Researcher: The target is an HTH cro/C1-type domain-containing protein.

Target sequence: MALSYDPLWKKLIDKKMNKLELAKAAGFSTATLAKLSKNEYVALAVLEKICIALDCNIEDVVEIKKN

Starting minibinder: SSDDDSDAEAVARAVIRIARSLLKAVGKDLRLKRNGKLGKVSKSYRRVARAAKKRERKIRKVAKNKKGKNASDFIHQLGDDMWKDVYKAIRAAQ

Predicted complex (target, then binder):
């Protein structure tokens, strides 16, 4: 079982938004963007900002990958 | 926004909703396969869910008080603790 931000990347494709535009719109650093790209831990405030910027729910941002 | 009342309550709802959604996602993956590998994850999940309820009460209390200029910061810190617990439960499920 592993954490994945794949839903987020798919959401950006649907919205025709690239990763740098997301970081700017949500207000987080490129260092945080790198953590998201590596499926690493990010603070809850970052996930909240993403949900607000994309007008979406956390289920559209992160998933738990099964075995 | 700089409206303390509105900000603190909005933050509390968002944090709780996000943490509950993450706990629900972990719980969905723990629909029990009696294949033997999920027992320790179920125990960790119950511990995290119980701790999350305690943290939700604290978050609501802070939002209700509307005290201090840092109420939003405290709520985010408490929510982050909930998220860290969820993250640890995910790691334990390997």
């Amino acid at each position: 079982m592993a954490l994945s931000y794949d839903p987020l990347w798919k959401k950006l494709i649907d919205k025709k938004m690239n990763k740098l535009e997301l970081a700017k719109a949500a207000g987080f650093s490129t260092a945080t963007l790198a953590k998201l790209s590596k499926n690493e831990y990010v603070a809850l405030a970052v996930l909240e900002k993403i949900c607000i910027a994309l007008d979406c729910n956390i289920e559209d941002v992160v998933e738990i990958k099964k075995n | 926004s700089s409206d303390d009342d509105s900000d603190a309550e909005a933050v509390a709802r968002a944090v709780i909703r996000i943490a509950r959604s993450l706990l629900k996602a972990v719980g969905k993956d723990l629909r029990l396969k009696r294949n033997g590998k999920l027992g320790k994850v179920s125990k960790s999940y119950r511990r995290v869910a119980r701790a999350a309820k305690k943290r939700e009460r604290k978050i609501r209390k802070v939002a209700k008080n509307k005290k201090g200029k840092n109420a939003s910061d405290f709520i985010h810190q408490l929510g982050d603790d909930m998220w860290k617990d969820v993250y640890k439960a995910i790691r334990a499920a390997q």

Modeller: All structures and outcomes here come from computational prediction, and real binding may differ.

Researcher: What does changing the binder's alanine 25 to methionine do?

Modeller: It is predicted to boost binding greatly. Ala25, in helix 1, only grazes target Ile64, whereas methionine packs against target Ile58, Glu59 and Val62, probably filling a largely nonpolar space that alanine cannot reach. Binder Leu30 also gains contact with target Met1. This becomes the incumbent.

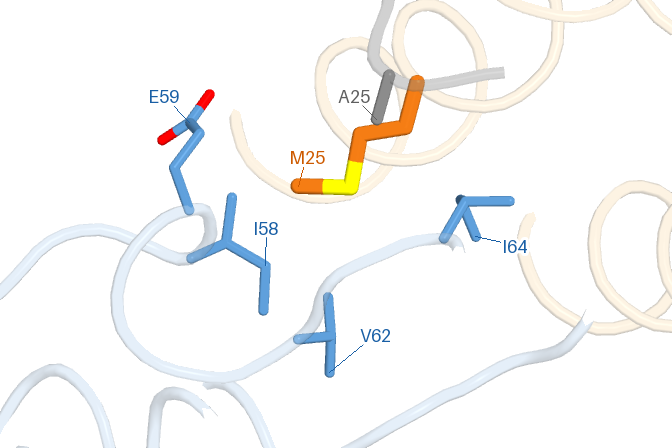
Alanine 25 to methionine, with the old side chain gray, the new one orange and target Ile58, Glu59, Val62 and Ile64 blue. Throughout, dashed lines are the polar contacts of just the one model drawn; only those that persist from model to model count as bonds in the text.

Researcher: And valine 15 to methionine, in the same helix?

Modeller: The predicted effect is strongly negative. Methionine keeps valine's contact with target Leu44 and adds Glu48, but binder His76 and Ile90 lose packing. The longer side chain may push the helices out of place.

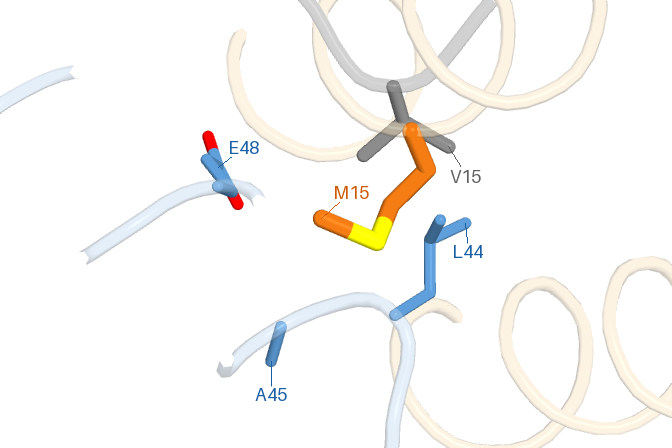
Valine 15 to methionine, near target Leu44, Ala45 and Glu48.

Researcher: What about histidine 76 to arginine, aspartate 80 to valine, tryptophan 83 to isoleucine and glutamine 94 to methionine?

Modeller: Together they are predicted to impair binding severely, and no reliable complex emerges. In the incumbent's helix 3, His76 hydrogen-bonds to target Glu48, Asp80 to target Tyr41 and the Leu44 backbone, and Trp83 packs against target Leu3, Tyr41, Leu44 and Leu47. Losing that broad ring could be costly, but no edit is isolated.

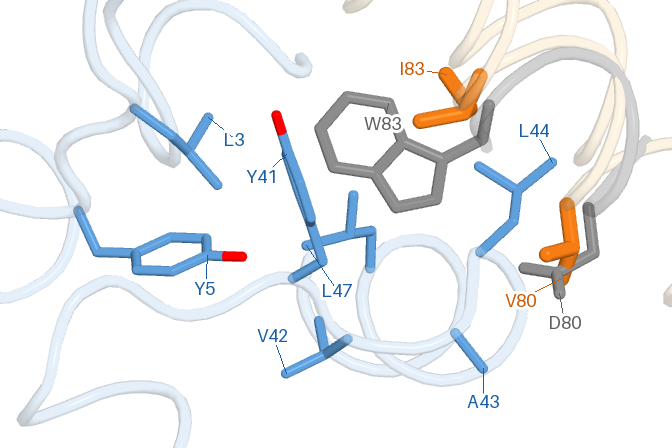
Tryptophan 83 to isoleucine and aspartate 80 to valine, near target Leu3, Tyr41, Leu44 and Leu47.

Researcher: How does valine 15 to leucine fare?

Modeller: It is predicted to diminish binding sharply. Like methionine, leucine reaches beyond target Leu44 to Glu48, while binder Asp80 comes away from target Ala43. This site seems to have little room beyond valine.

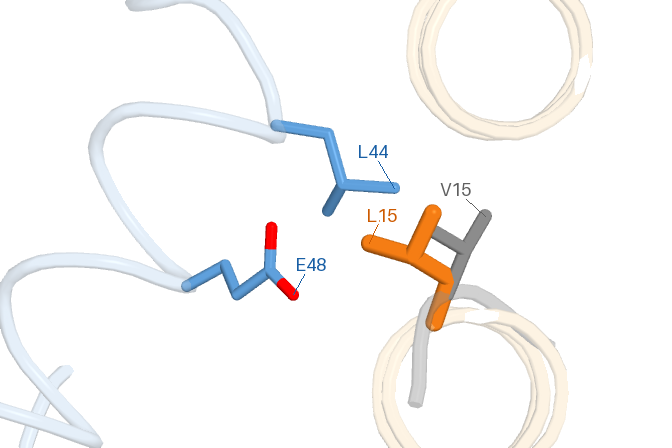
Valine 15 to leucine, beside target Leu44 and Glu48.

Researcher: Aspartate 29 to alanine?

Modeller: The predicted effect is neutral. Asp29, in helix 1, brushes target Met1, Ile64 and Lys66, while alanine rests on Ile64. The charge apparently adds little, and the incumbent stays.

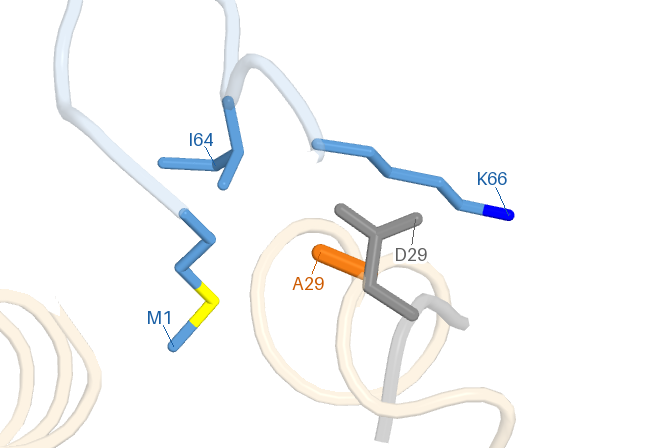
Aspartate 29 to alanine, near target Met1, Ile64 and Lys66.

Researcher: Suppose that edit comes with histidine 76 to tyrosine, tyrosine 87 to glutamine and arginine 91 to aspartate.

Modeller: The predicted effect is positive, and all four edits enter the incumbent. Ala29 packs on target Met1 and Ile64, and the backbones of Ala29 and binder Leu32 hydrogen-bond to target Lys66. Tyr76 keeps histidine's hydrogen bond to target Glu48 and adds packing there.

Gln87 gives up tyrosine's contact with target Leu3, but still packs on target Tyr41 and bonds to it through its own backbone. Unlike arginine, Asp91 engages Tyr41 with packing and a hydrogen bond, while binder Asp80 and Lys84 release it. The credit cannot be divided among the edits.

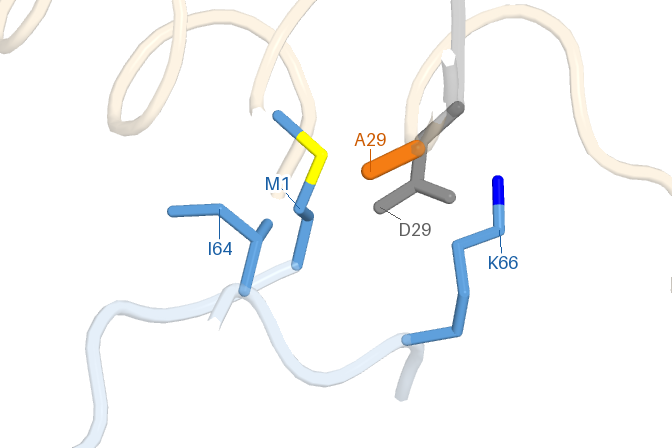
Aspartate 29 to alanine in the combined variant, near target Met1, Ile64 and Lys66.

Researcher: Then aspartate 91 to serine?

Modeller: That is predicted to impair binding. Serine loses both the hydrogen bond and the packing with target Tyr41, suggesting that aspartate's carboxylate is a useful partner for the tyrosine hydroxyl.

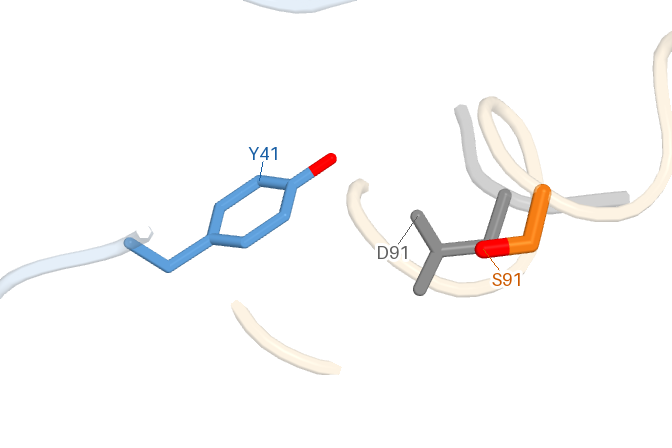
Aspartate 91 to serine, beside target Tyr41.

Researcher: Alanine 93 to phenylalanine, late in helix 3?

Modeller: Predicted binding is essentially unchanged. Either side chain lies against target Met1, and the ring finds no new partner, so alanine stays.

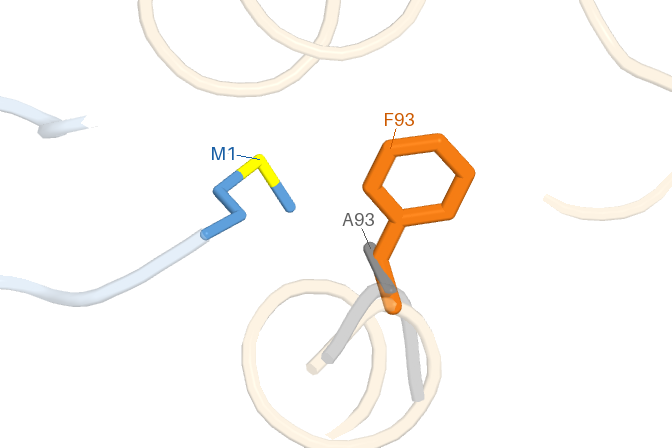
Alanine 93 to phenylalanine, beside target Met1.

Researcher: Take alanine 19 to histidine, leucine 22 to tyrosine, aspartate 80 to leucine and glutamine 87 to leucine.

Modeller: The predicted effect is severely negative, with no dependable placement of the binder. Larger rings replace Ala19, which has no steady contact, and Leu22, which sits on target Ile58. Leucine also lacks Asp80's means of bonding to the target's Leu44 backbone. Crowding or lost polarity could be responsible.

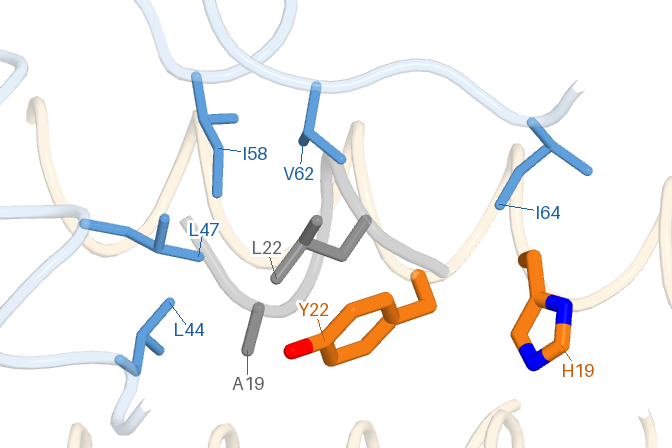
Leucine 22 to tyrosine and alanine 19 to histidine, near target Leu44, Leu47 and Ile58.

Researcher: What does alanine 14 to threonine do?

Modeller: It makes no appreciable predicted difference. This helix 1 position goes from skimming target Glu48 to packing on it, but that seems to earn nothing, and the edit is dropped.

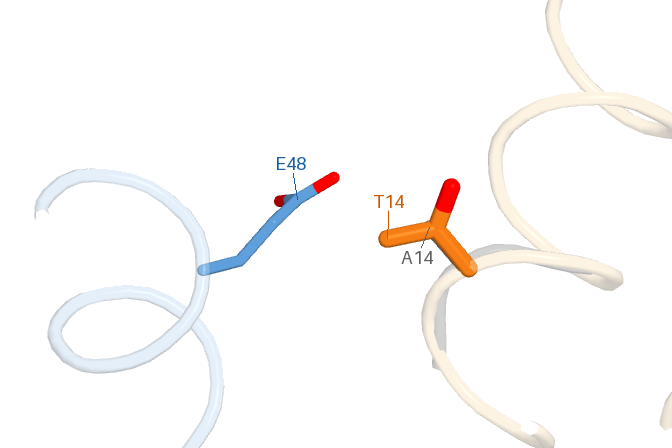
Alanine 14 to threonine, beside target Glu48.

Researcher: And isoleucine 18 to threonine, methionine 25 to leucine, tyrosine 76 to arginine and aspartate 91 to serine?

Modeller: This step is predicted to diminish binding greatly. Ile18 spans target Leu44, Glu48 and Ile58, but threonine retains only Leu44. Leu25 keeps target Glu59 while losing Ile58 and Val62, and Ser91 again lets go of target Tyr41. Arg76 forms a salt bridge with target Glu48, which apparently cannot offset the losses.

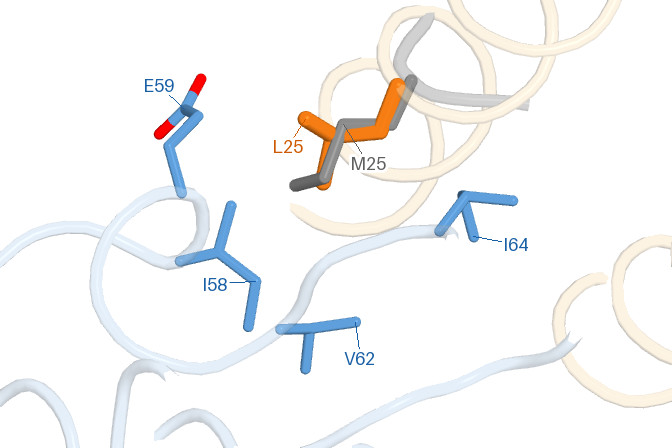
Methionine 25 to leucine, near target Ile58, Glu59, Val62 and Ile64.

Researcher: How about isoleucine 18 to valine, alanine 29 to valine, leucine 30 to alanine and aspartate 91 to tyrosine?

Modeller: Their predicted effect is strongly negative. Val29 adds packing on target Lys66, but Val18 loses target Glu48, Ala30 hardly reaches target Met1, and Tyr91 has no steady hold on target Tyr41. These losses may add up.

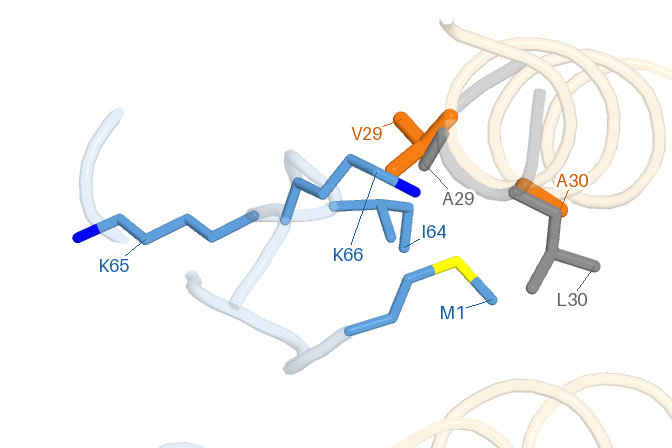
Alanine 29 to valine and leucine 30 to alanine, near target Met1, Ile64 and Lys66.

Researcher: Consider isoleucine 18 to alanine, leucine 30 to asparagine, arginine 34 to tyrosine and glycine 79 to proline.

Modeller: They are predicted to impair binding drastically, leaving the complex unresolved. The edits at 18 and 30 remove nonpolar bulk that covers target Leu44, Ile58 and Met1. Proline may also distort helix 3, where Gly79 skirts Leu44.

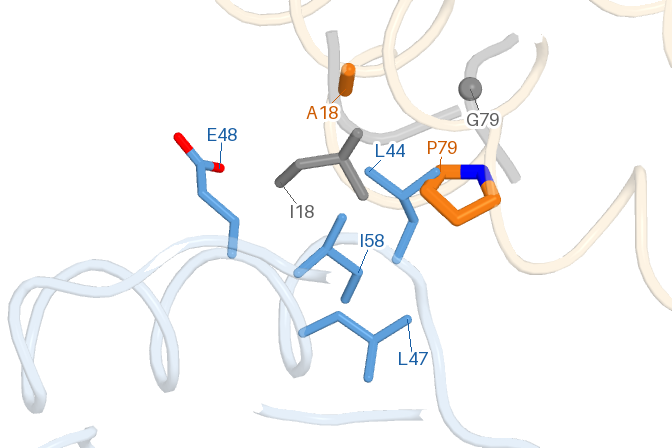
Isoleucine 18 to alanine and glycine 79 to proline, laid onto the incumbent's pose near target Leu44, Leu47, Glu48 and Ile58.

Researcher: Leucine 22 to phenylalanine alone?

Modeller: The predicted effect is heavily negative. The ring extends from target Ile58 to Leu47 and Val62, but binder Trp83 loses Leu47, binder Val15 loses target Leu44, and binder Leu32 loses its bond to target Lys66. It probably wedges in at its neighbours' expense, which would also fit the tyrosine variant.

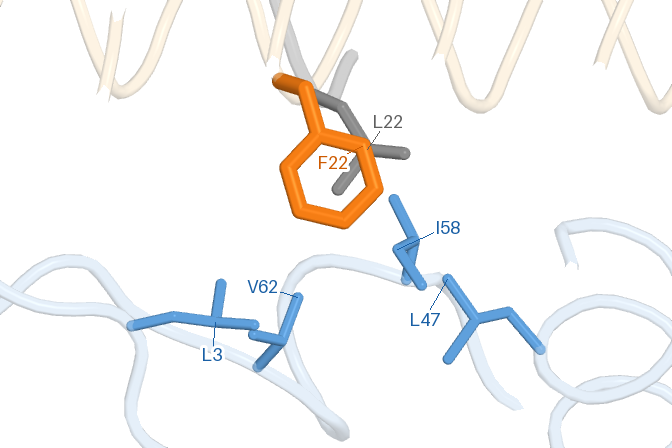
Leucine 22 to phenylalanine, near target Leu3, Leu47, Ile58 and Val62.

Researcher: Leucine 32 to arginine, in the loop after helix 1?

Modeller: Predicted binding stays level. Leucine's backbone bond to target Lys66 gives way to a faint touch, so that bond may matter little. Leucine remains.

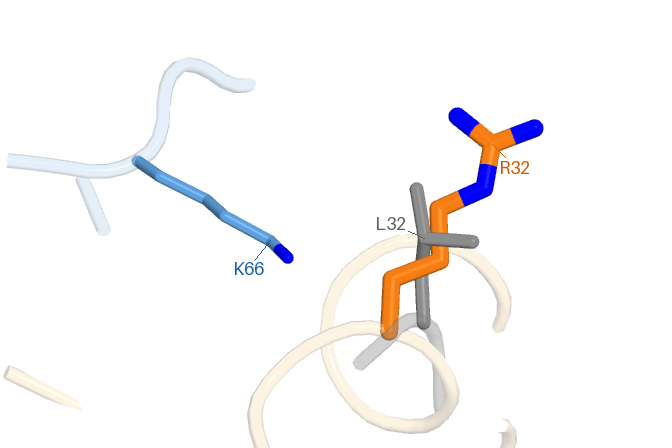
Leucine 32 to arginine, beside target Lys66.

Researcher: What of valine 15 to leucine, serine 21 to lysine, alanine 29 to tryptophan and glutamine 87 to methionine?

Modeller: The set is predicted to diminish binding sharply. Lys21 trades serine's hydrogen bond to target Glu59 for a salt bridge, and Trp29 reaches target Ala2 and Lys65. However, Leu15 leaves target Leu44, Met87 loses the backbone bond to target Tyr41, and binder Met25 loses target Ile58 and Glu59. The edit at 15 is unfavorable even alone.

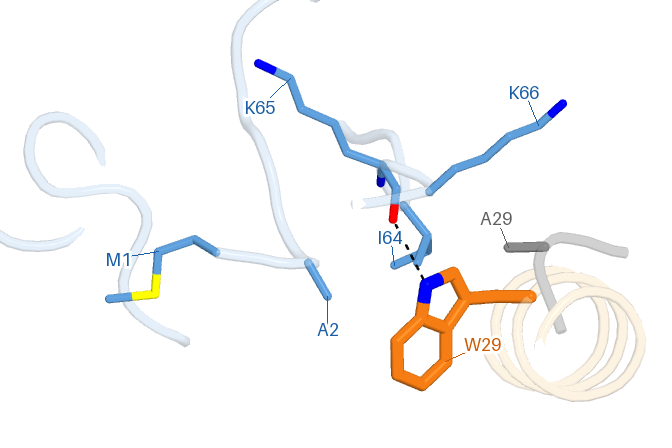
Alanine 29 to tryptophan, near target Met1, Ala2, Ile64 and Lys65.

Researcher: And isoleucine 18 to valine, alanine 19 to serine, leucine 30 to methionine and glutamine 87 to arginine?

Modeller: A large negative effect is predicted. Met30 keeps target Met1, and Arg87 swaps the bond to target Tyr41 for one to the Val42 backbone. Val18 again loses target Glu48, and binder Val15 slips off target Leu44, which Ser19 only grazes. Looser helix 1 packing is a possible cause.

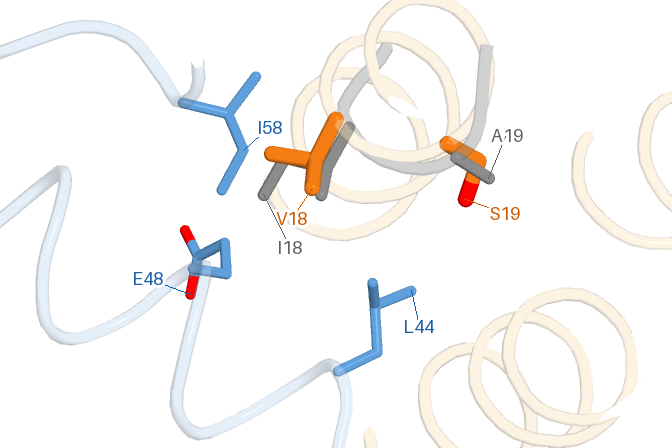
Isoleucine 18 to valine and alanine 19 to serine, near target Leu44, Glu48 and Ile58.

Researcher: Valine 11 to alanine?

Modeller: The predicted effect is negligible. Neither side chain steadily touches the target from this part of helix 1, and valine stays.

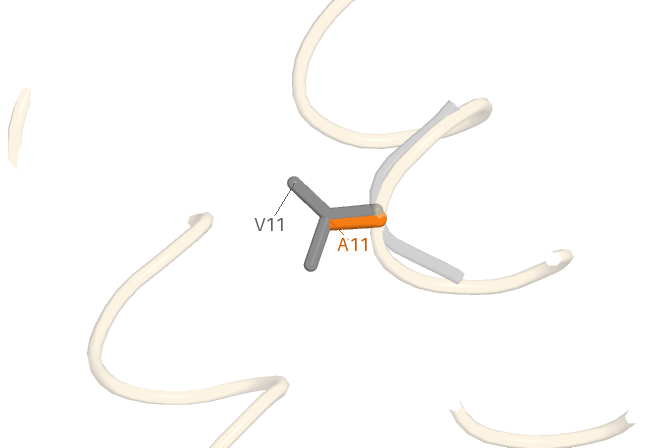
Valine 11 to alanine, with no target residue close enough to draw.

Researcher: What about alanine 14 to isoleucine, methionine 25 to alanine, leucine 30 to threonine and arginine 34 to lysine?

Modeller: These are predicted to impair binding greatly. Ile14 packs on target Glu48, Thr30 keeps target Met1, and position 34 stays off the interface. Ala25 gives up target Ile58, Glu59 and Val62, the likeliest cause given the first step.

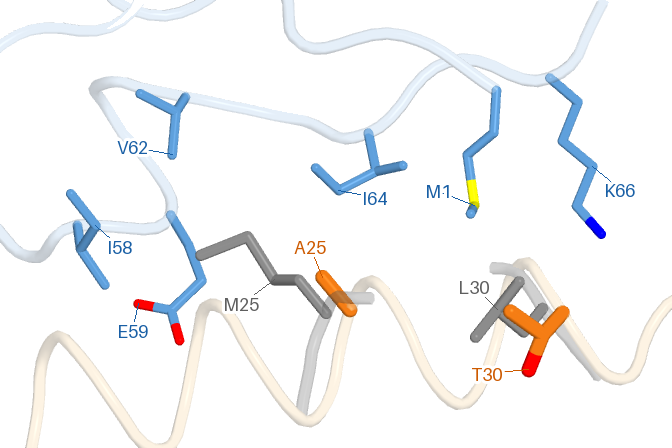
Methionine 25 to alanine and leucine 30 to threonine, near target Met1, Ile58, Glu59 and Val62.

Researcher: Which design comes out best?

Modeller: The incumbent carrying Met25, Ala29, Tyr76, Gln87 and Asp91. It has a confidently modelled interface and is predicted to improve binding greatly over the start.

Final sequence: SSDDDSDAEAVARAVIRIARSLLKMVGKALRLKRNGKLGKVSKSYRRVARAAKKRERKIRKVAKNKKGKNASDFIYQLGDDMWKDVQKAIDAAQ

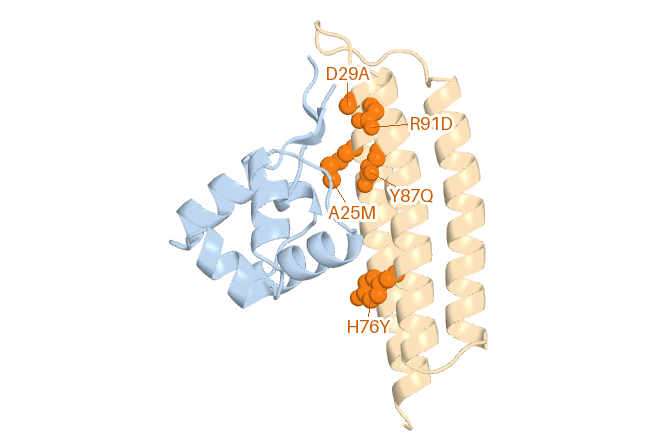
The final complex, with the target pale blue, the binder pale orange and side chains that differ from the start as orange spheres.

Researcher: What does this target want from a binder?

Modeller: The predictions favor closely fitted nonpolar side chains on helix 1: compact Val15 on target Leu44, Leu22 on target Ile58, and long Met25 across target Ile58, Glu59 and Val62. On helix 3, they favor Asp91 as a hydrogen-bond partner for target Tyr41.

Other supports appear important, though they change only in groups: Ile18 bridging target Leu44 and Ile58, Leu30 on target Met1, the broad Trp83 ring over target Leu3, Tyr41, Leu44 and Leu47, and the hydrogen-bonding Tyr76, Asp80 and Gln87 at target Glu48, Leu44 and Tyr41 respectively. Binder positions 11, 14, 32 and 93 tolerate the edits tried.

The predictions argue against larger side chains at 15 and 22, and probably against shortening 18 or 25. Extra contacts and salt bridges appear to offer little when the established packing is lost.